Side-chain replacements in a minibinder against an unannotated Actinomycetota protein

Target sequence: MLVMVQAEVADRLAAAPGDAAYGAPSVKLQWFMKVSRGANIPRPVFIPVPNVDSGLVFGQRVTPIQTSVSQAQIFRVIDAAFNQRRKMLRSALGAIAGGSAAAEKALIAAGIDPTLRGEMLNIDQYVRLAEALN

Starting binder sequence: DLPKVYLIIVYDGKKARIIVKIDGEVQLTMEVPSEEAEGIVEIFIMLLGELYKKFTVIIIVDGKVYERTYERN

Backbone model:
Amino acid sequence: MLVMVQAEVADRLAAAPGDAAYGAPSVKLQWFMKVSRGANIPRPVFIPVPNVDSGLVFGQRVTPIQTSVSQAQIFRVIDAAFNQRRKMLRSALGAIAGGSAAAEKALIAAGIDPTLRGEMLNIDQYVRLAEALN
Amino acid sequence: DLPKVYLIIVYDGKKARIIVKIDGEVQLTMEVPSEEAEGIVEIFIMLLGELYKKFTVIIIVDGKVYERTYERN
């Protein structure tokens, strides 16, 4: 899949961990496909000239990561992390883990630094975390 | 004053076609297996809700049209 969209849409679709545009939709989309960002296309290339920049997005469907947990369980963990995205994961995940101590234990079991924020994790890490929280 | 943002999903039994249209222009079109469509639609609803104050979802299945508008504030 190759698409040309408004640059803000492109940034959100193709965002990687640590990017300003990285959000829950970004990491959830990686469950279904690999997405990468192409170049911005300068507005004057188009006739008529648009009000906003456009950007290219490359997408390739992937087989879902093999796991013992459901997509719904993985997505709940992602939502919990991004609902409190300014907090450390051990704090953000406390409600779904049964407390901060349980959340930290699961994060360590998944090989994740419990002081990281959810925006620093990729989809593979969220899958391992969901498994540990199961 | 607000951009006209549409998320259009056309189901055909085996596949779903997902279309994002902004101010009359198609931004993207993708085809996904029907069993994956709900999750991908949820992702686009969340994404569009984060980027735009108002957008309309249109679902077309078996010749029937379902429409819902989302708006913040």

The target is an unannotated protein from an Actinomycetota bacterium, and the sequence shown may be a single domain of it. The site combines strand residues (M1, V3, M4, V5, Q6, M33 and R61) with helical ones (E8, V9, R12, L13, A24, P25, K28, L29, F32, Q71, F75 and D79). Much of this surface is hydrophobic, with charged and polar groups interspersed. The binder, a 73-residue minibinder, faces it mainly with its third strand and first helix.

Nothing here has been measured: the structures and all effects on binding are a model's predictions. In each round a script makes one replacement in the incumbent, the best design so far, and the variant is compared with that incumbent. Replacement positions always refer to the binder.

Round 1. I to L at position 40, in the first helix, has a positive predicted effect. Both isoleucine and leucine rest against target F32, so the contacts alone do not explain the gain. The two are the same size, but leucine branches farther from the backbone and generally suits a helix better, which may be the advantage here. The variant with L40 becomes the incumbent.

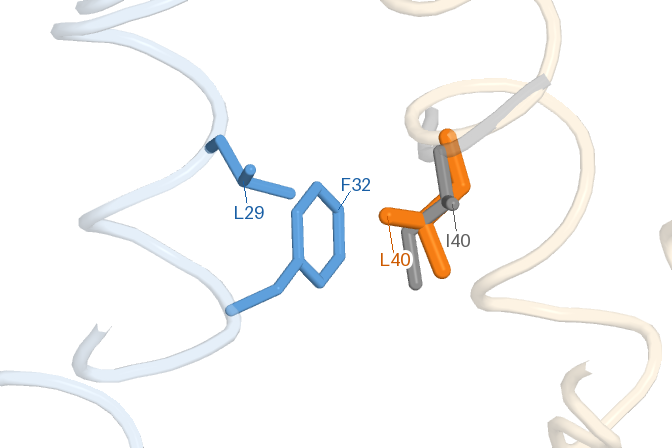
I to L at binder position 40, with the old side chain in gray, the new one in orange, and target L29 and F32 in blue. Dashes in these pictures mark polar contacts in a single prediction; the description keeps to bonds found in a majority of the models.

Round 2. With T to Y at position 29, in the third strand, predicted affinity falls. The threonine only grazes target M1, and the tyrosine variant cannot be placed reliably on the target. With so little contact to lose, the cause is unclear. The incumbent keeps T29.

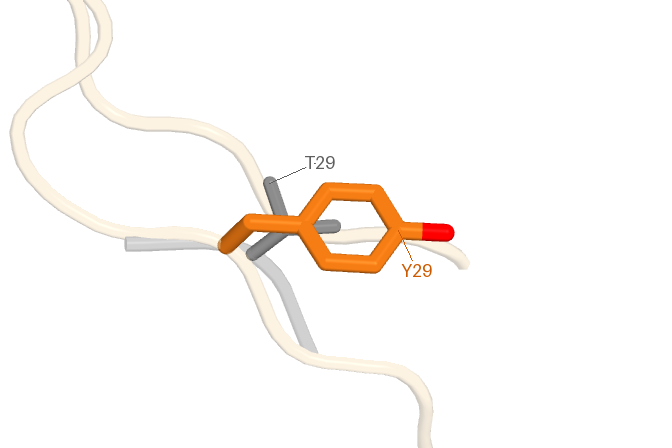
T to Y at binder position 29, with no target residue near enough to be drawn.

Round 3. L to F at position 28, also in the third strand, underperforms in silico. Leucine lies against both V3 and V5 of the target, whereas phenylalanine keeps only V3. The flat, rigid ring may fit this pair of valines less well than a branched aliphatic side chain does, at least with the present binder residues around it. L28 stays.

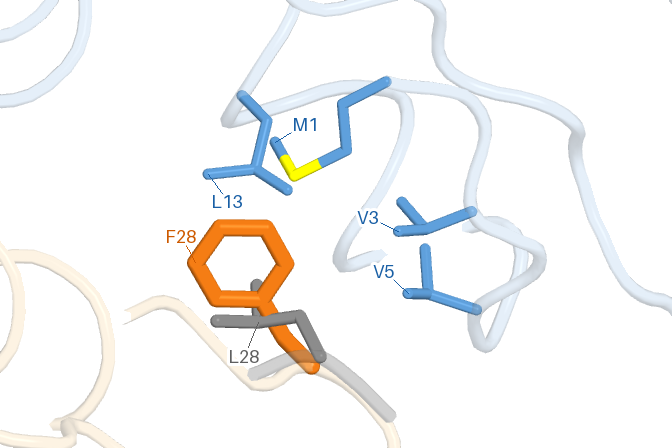
L to F at binder position 28, shown with target M1, V3, V5 and L13.

Round 4. Q to I at position 27 makes the modelled interaction much weaker. From the third strand, the glutamine leans on target V5 and forms a hydrogen bond to the backbone of target Q6. The variant has no dependable modelled arrangement, but an isoleucine side chain cannot form hydrogen bonds, so loss of that link is a plausible cause. The replacement is dropped.

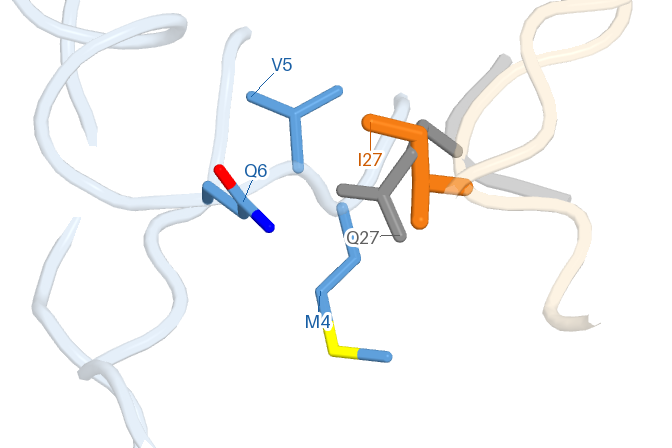
Q to I at binder position 27, beside target M4, V5 and Q6.

Round 5. E to L at position 36, in the first helix, has a strongly negative predicted effect. The glutamate does two jobs, lying against target F32 while its carboxylate forms a salt bridge with target R61. Leucine could in principle supply the nonpolar contact, but it has no charge to offer the arginine. This suggests that the salt bridge matters, although the variant's placement is too uncertain to confirm it. E36 is retained.

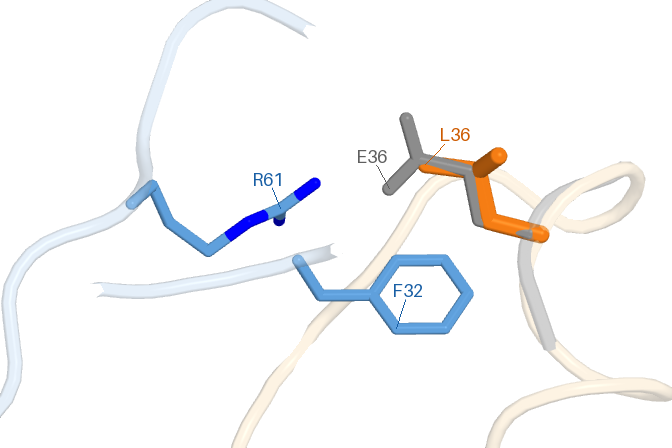
E to L at binder position 36, with the variant laid onto the earlier design's pose near target F32 and R61.

Round 6. After L to Y at position 28, predicted affinity falls steeply. The leucine occupies a nonpolar spot on target V3 and V5, and the model does not settle on a position for the tyrosine variant. Tyrosine brings both a larger ring and a hydroxyl, which may be costly to bury among hydrophobic side chains. The incumbent is unchanged.

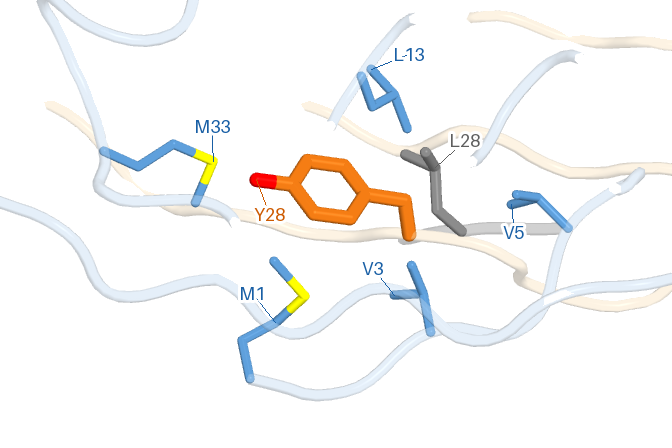
L to Y at binder position 28, among target M1, V3, V5, L13 and M33.

Round 7. Y to V at position 52, in the loop after the first helix, underperforms by a wide margin in silico. The tyrosine makes a hydrogen bond with target Q6 and covers target V9. No trustworthy structure emerges for the variant. Valine is much shorter and has no polar group, so it probably gives up the hydrogen bond and may also fall short of V9. Y52 remains.

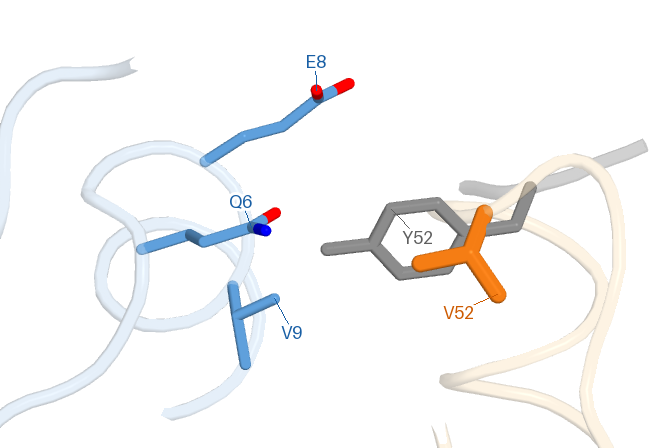
Y to V at binder position 52, shown with target Q6, E8 and V9.

Round 8. For V to Y at position 32, in the third strand, the predicted effect is strongly negative. The valine makes only marginal contact with target R61, and how the variant would sit is unresolved. The contacts do not account for so large a loss. One possibility is that the ring crowds either the interface or the binder's own fold. V32 is kept.

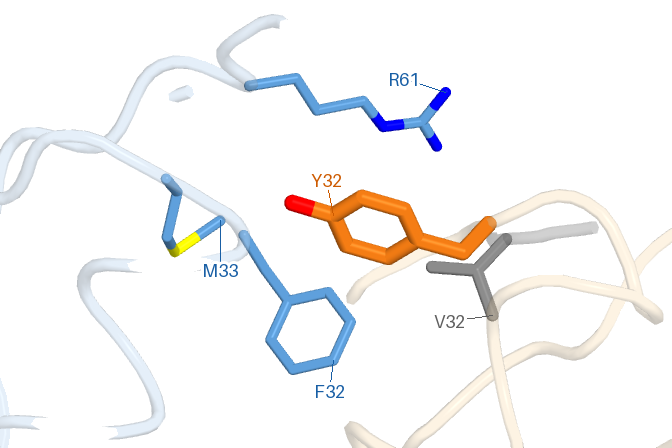
V to Y at binder position 32, near target F32, M33 and R61.

Round 9. L to M at position 51, at the end of the first helix, leaves the modelled interaction far weaker. Leucine nestles against target E8 and V9, while the methionine variant yields no reliable contacts to compare. Both residues are hydrophobic, so the difference may lie in shape, methionine being longer, unbranched and more flexible. The incumbent holds on to L51.

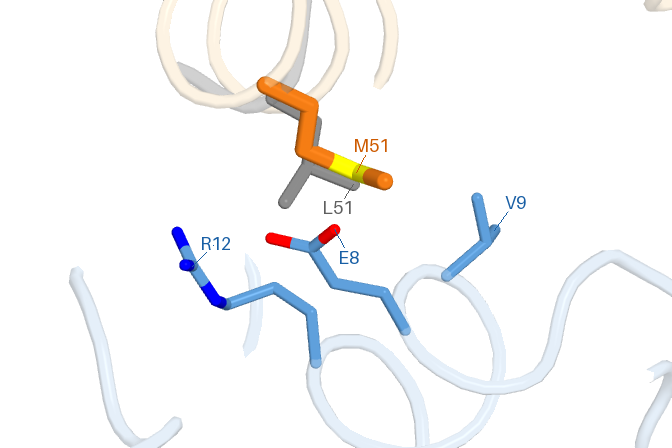
L to M at binder position 51, beside target E8, V9 and R12.

Round 10. E to K at position 50, in the first helix, sends predicted affinity sharply down. The glutamate forms a salt bridge with target R12 and touches target P25. The variant's geometry is uncertain, but reversing the charge would put a positive group beside the arginine. Turning attraction into repulsion is the likely cost, and E50 stays.

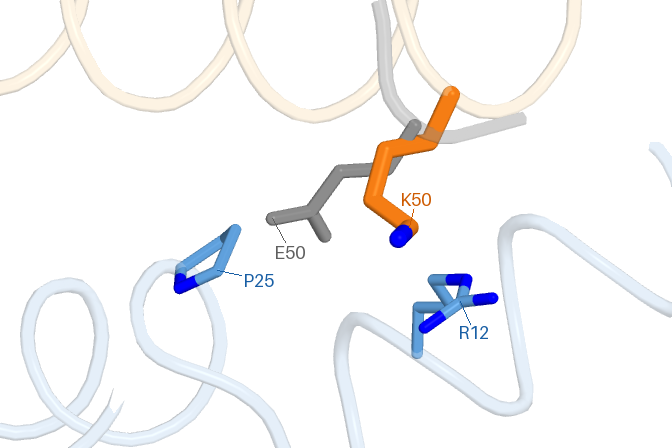
E to K at binder position 50, shown with target R12 and P25.

Round 11. Q to A at position 27 greatly underperforms in silico. The variant is not placed with any certainty, but alanine's methyl group has neither glutamine's reach toward target V5 nor a way to bond with the backbone of target Q6. Since the small alanine and the bulkier isoleucine both fare poorly, the missing amide is a likelier explanation than size alone. Q27 is retained.

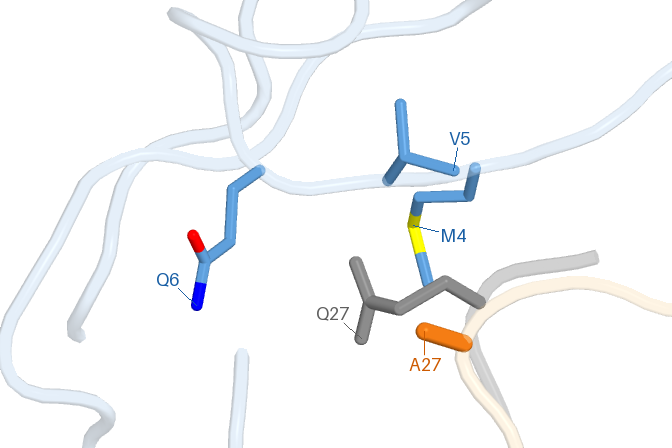
Q to A at binder position 27, next to target M4, V5 and Q6.

Round 12. With I to W at position 43, the modelled interaction gets much weaker. This isoleucine projects from the first helix into the heart of the site, surrounded by target P25, K28, L29, F32 and F75. The model finds no convincing fit for the variant. A pocket that already closes around isoleucine probably lacks room for tryptophan's double ring, however hydrophobic it is. The replacement is discarded.

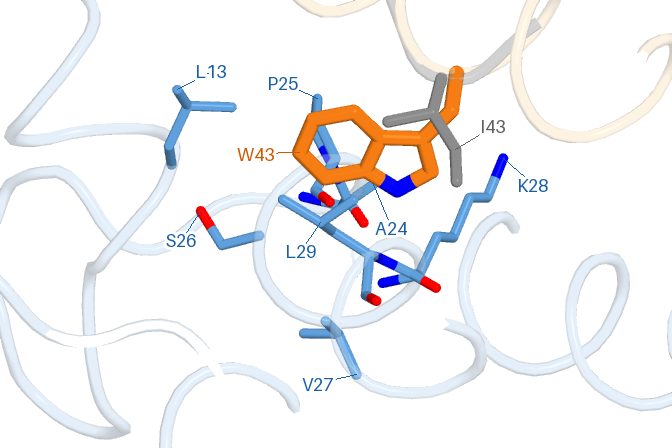
I to W at binder position 43, with the variant laid onto the earlier design's pose among target residues including L13, P25, K28 and L29.

Round 13. M to L at position 30, in the third strand, raises predicted affinity. In the incumbent the methionine only brushes target M33, whereas the leucine settles against target M1. Firmer hydrophobic contact from a side chain with less flexibility to lose on binding may explain the gain. L30 is carried forward alongside L40.

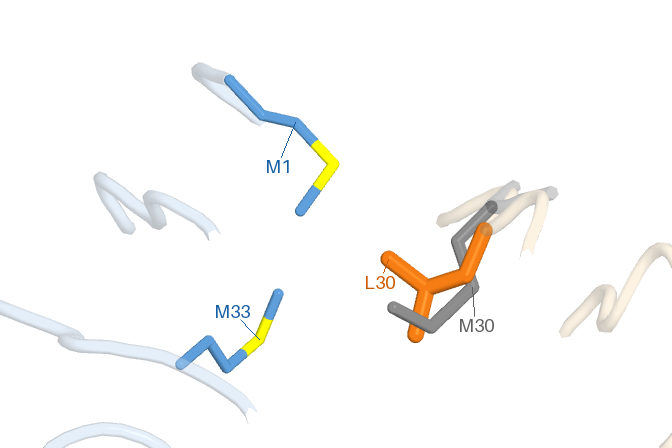
M to L at binder position 30, shown with target M1 and M33.

Round 14. L to F at position 28, now in the design carrying L30, leaves predicted affinity about level. In this incumbent L28 is only loosely in touch with target V3, V5 and L13. Phenylalanine makes fuller contact with V3 and L13, and binder L30 gains target M33, but binder F44 loses its hold on target L13. These changes may cancel out. The contrast with round 3 suggests that the cost of a ring here depends on its neighbor at position 30. The incumbent keeps L28.

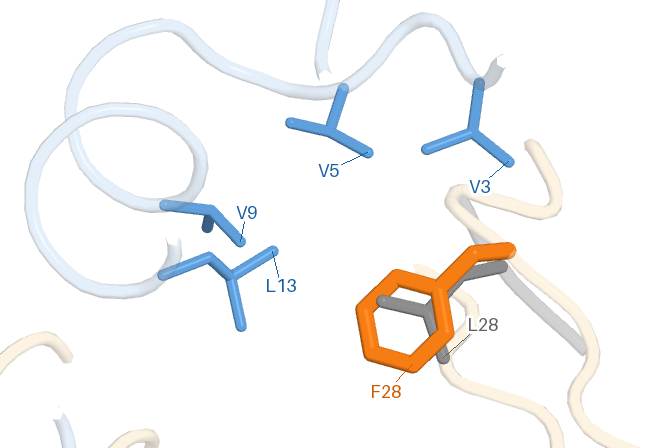
L to F at binder position 28, beside target V3, V5, V9 and L13.

Round 15. M to Q at position 46, in the first helix, outperforms the incumbent in silico. Methionine lies on target A24 and P25. Glutamine gives up A24, keeps P25 and adds hydrogen bonds to target K28 and D79; elsewhere, binder L30 picks up target M33. An amide can accept a hydrogen bond from lysine while donating one to aspartate, which probably suits this charged part of the site better than a nonpolar side chain. Q46 joins L30 and L40 in the incumbent.

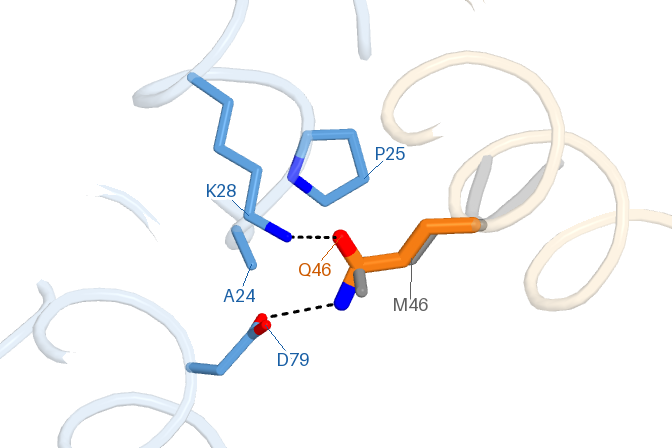
M to Q at binder position 46, shown with target A24, P25, K28 and D79.

Round 16. Q to I at position 27, tried on the updated incumbent, has a large negative predicted effect. Isoleucine still meets target V5, but the hydrogen bond to the backbone of target Q6 is gone. Farther away, binder L30 parts from target M33 and binder Y52 from target V9. Nonpolar contact with V5 thus appears insufficient, and the glutamine's hydrogen bond may help align the wider interface. Q27 stays.

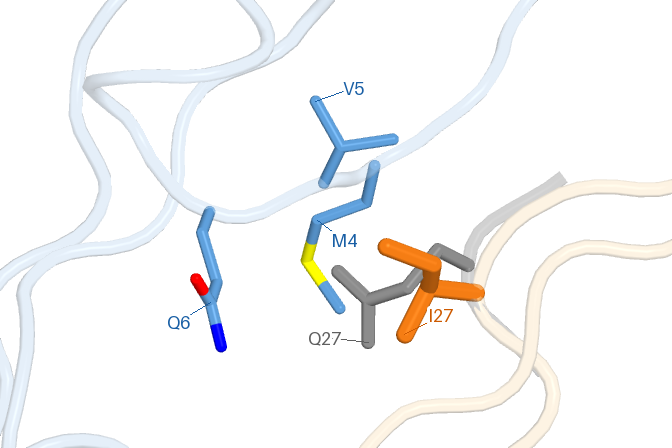
Q to I at binder position 27, with target M4, V5 and Q6 alongside.

Round 17. When T to Y at position 29 is made in the current incumbent, the modelled interaction gets weaker. Threonine has no consistent partner on the target, and tyrosine merely skims target M1. Meanwhile binder L28 loses target V3 and V5, and binder F44 loses target L13. The cost seems to be indirect, with the large ring gaining little for itself while disturbing hydrophobic contacts made by other residues. T29 is kept.

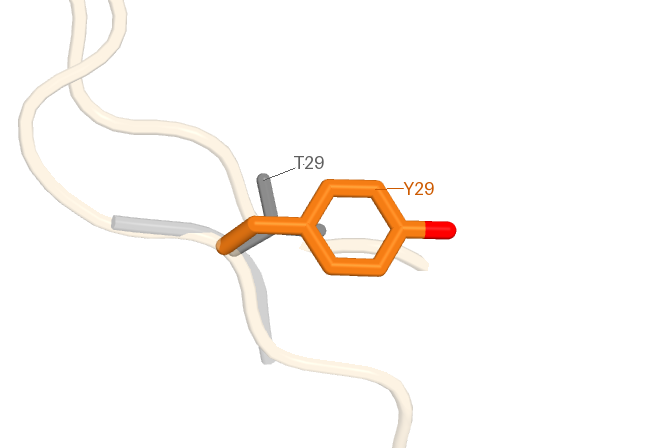
T to Y at binder position 29, where no target residue lies close enough to appear.

Round 18. E to H at position 50 lowers predicted affinity. Histidine preserves the contact with target P25 but not the salt bridge with target R12. Because histidine is mostly neutral, the result fits the reading of round 10: removing the negative charge appears costly, and reversing it, in that earlier design, more so. E50 remains.

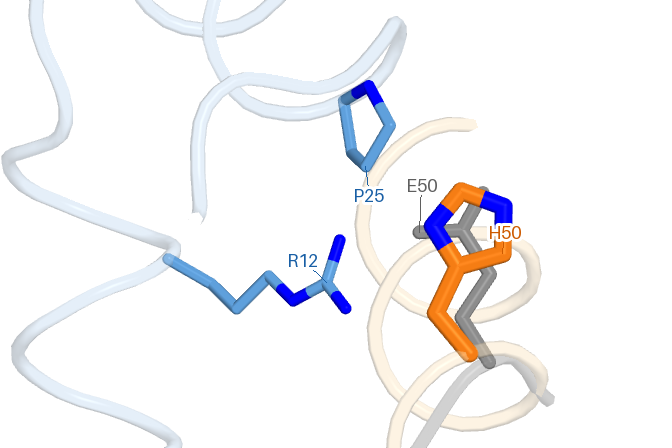
E to H at binder position 50, near target R12 and P25.

Round 19. L to Y at position 28, this time with L30 and Q46 present, underperforms heavily in silico. Tyrosine keeps leucine's contacts with target V3 and V5 and also reaches target M1. However, binder Q27 comes away from target V5, and binder F44 from target L13. Accommodating the ring and its hydroxyl may displace these residues, so a side chain can touch more of the target while the interface as a whole suffers. The replacement is not adopted.

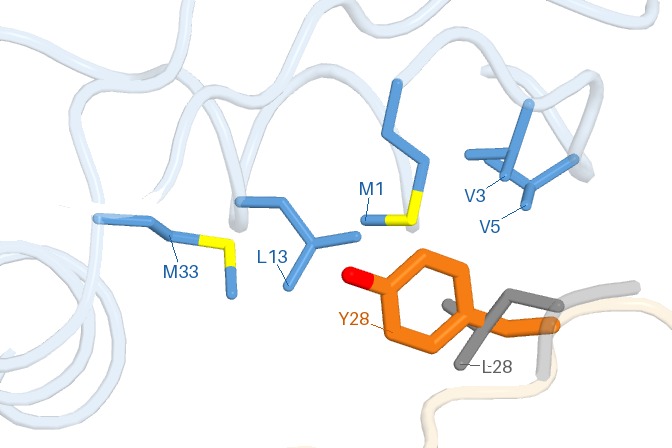
L to Y at binder position 28, shown with target M1, V3, V5, L13 and M33.

The best design overall is the incumbent from round 15, which carries M to L at position 30, I to L at position 40 and M to Q at position 46. It far outperforms the starting design in silico, and its interface is predicted with confidence.

Final binder sequence: DLPKVYLIIVYDGKKARIIVKIDGEVQLTLEVPSEEAEGLVEIFIQLLGELYKKFTVIIIVDGKVYERTYERN

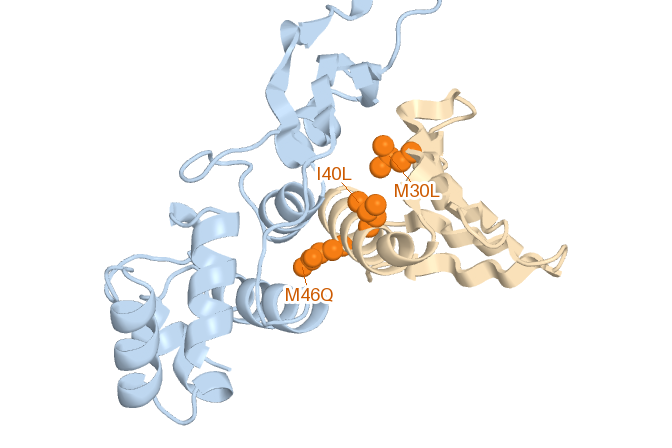
The whole final complex, with the target in pale blue, the binder in pale orange and the side chains that differ from the start as orange spheres.

Against this target, the predictions favor a hydrophobic face built largely from medium-sized, branched side chains. On the binder's helix, I43 fills the pocket lined by target P25, K28, L29, F32 and F75, while L40 meets target F32 and L51 meets target E8 and V9. On the strand, L28 covers target V3 and V5, and L30 covers target M1 and M33. Leucine is preferred to methionine at both 30 and 51, and to isoleucine at 40. Binder I22, F44 and L47 also contact the target, but they are never replaced, so their preferences are untested.

Around that face, the predictions favor polar groups matched to particular partners. Glutamates at binder positions 36 and 50 pair with target R61 and R12. Glutamine at 27 bonds to the backbone of target Q6, glutamine at 46 bonds to target K28 and D79, and tyrosine at 52 bonds to target Q6. Binder E42, also untested, forms a salt bridge with target K28 but sits close to the like charge of target D79.

The predictions argue against removing the hydrogen-bonding groups at binder positions 27 and 52 or the negative charges at 36 and 50. They also disfavor added aromatic bulk, namely tyrosine at 28, 29 or 32 and tryptophan at 43, while phenylalanine at 28 is neutral at best. The favored replacements keep roughly the same size and adjust shape or polarity to suit the neighboring target surface.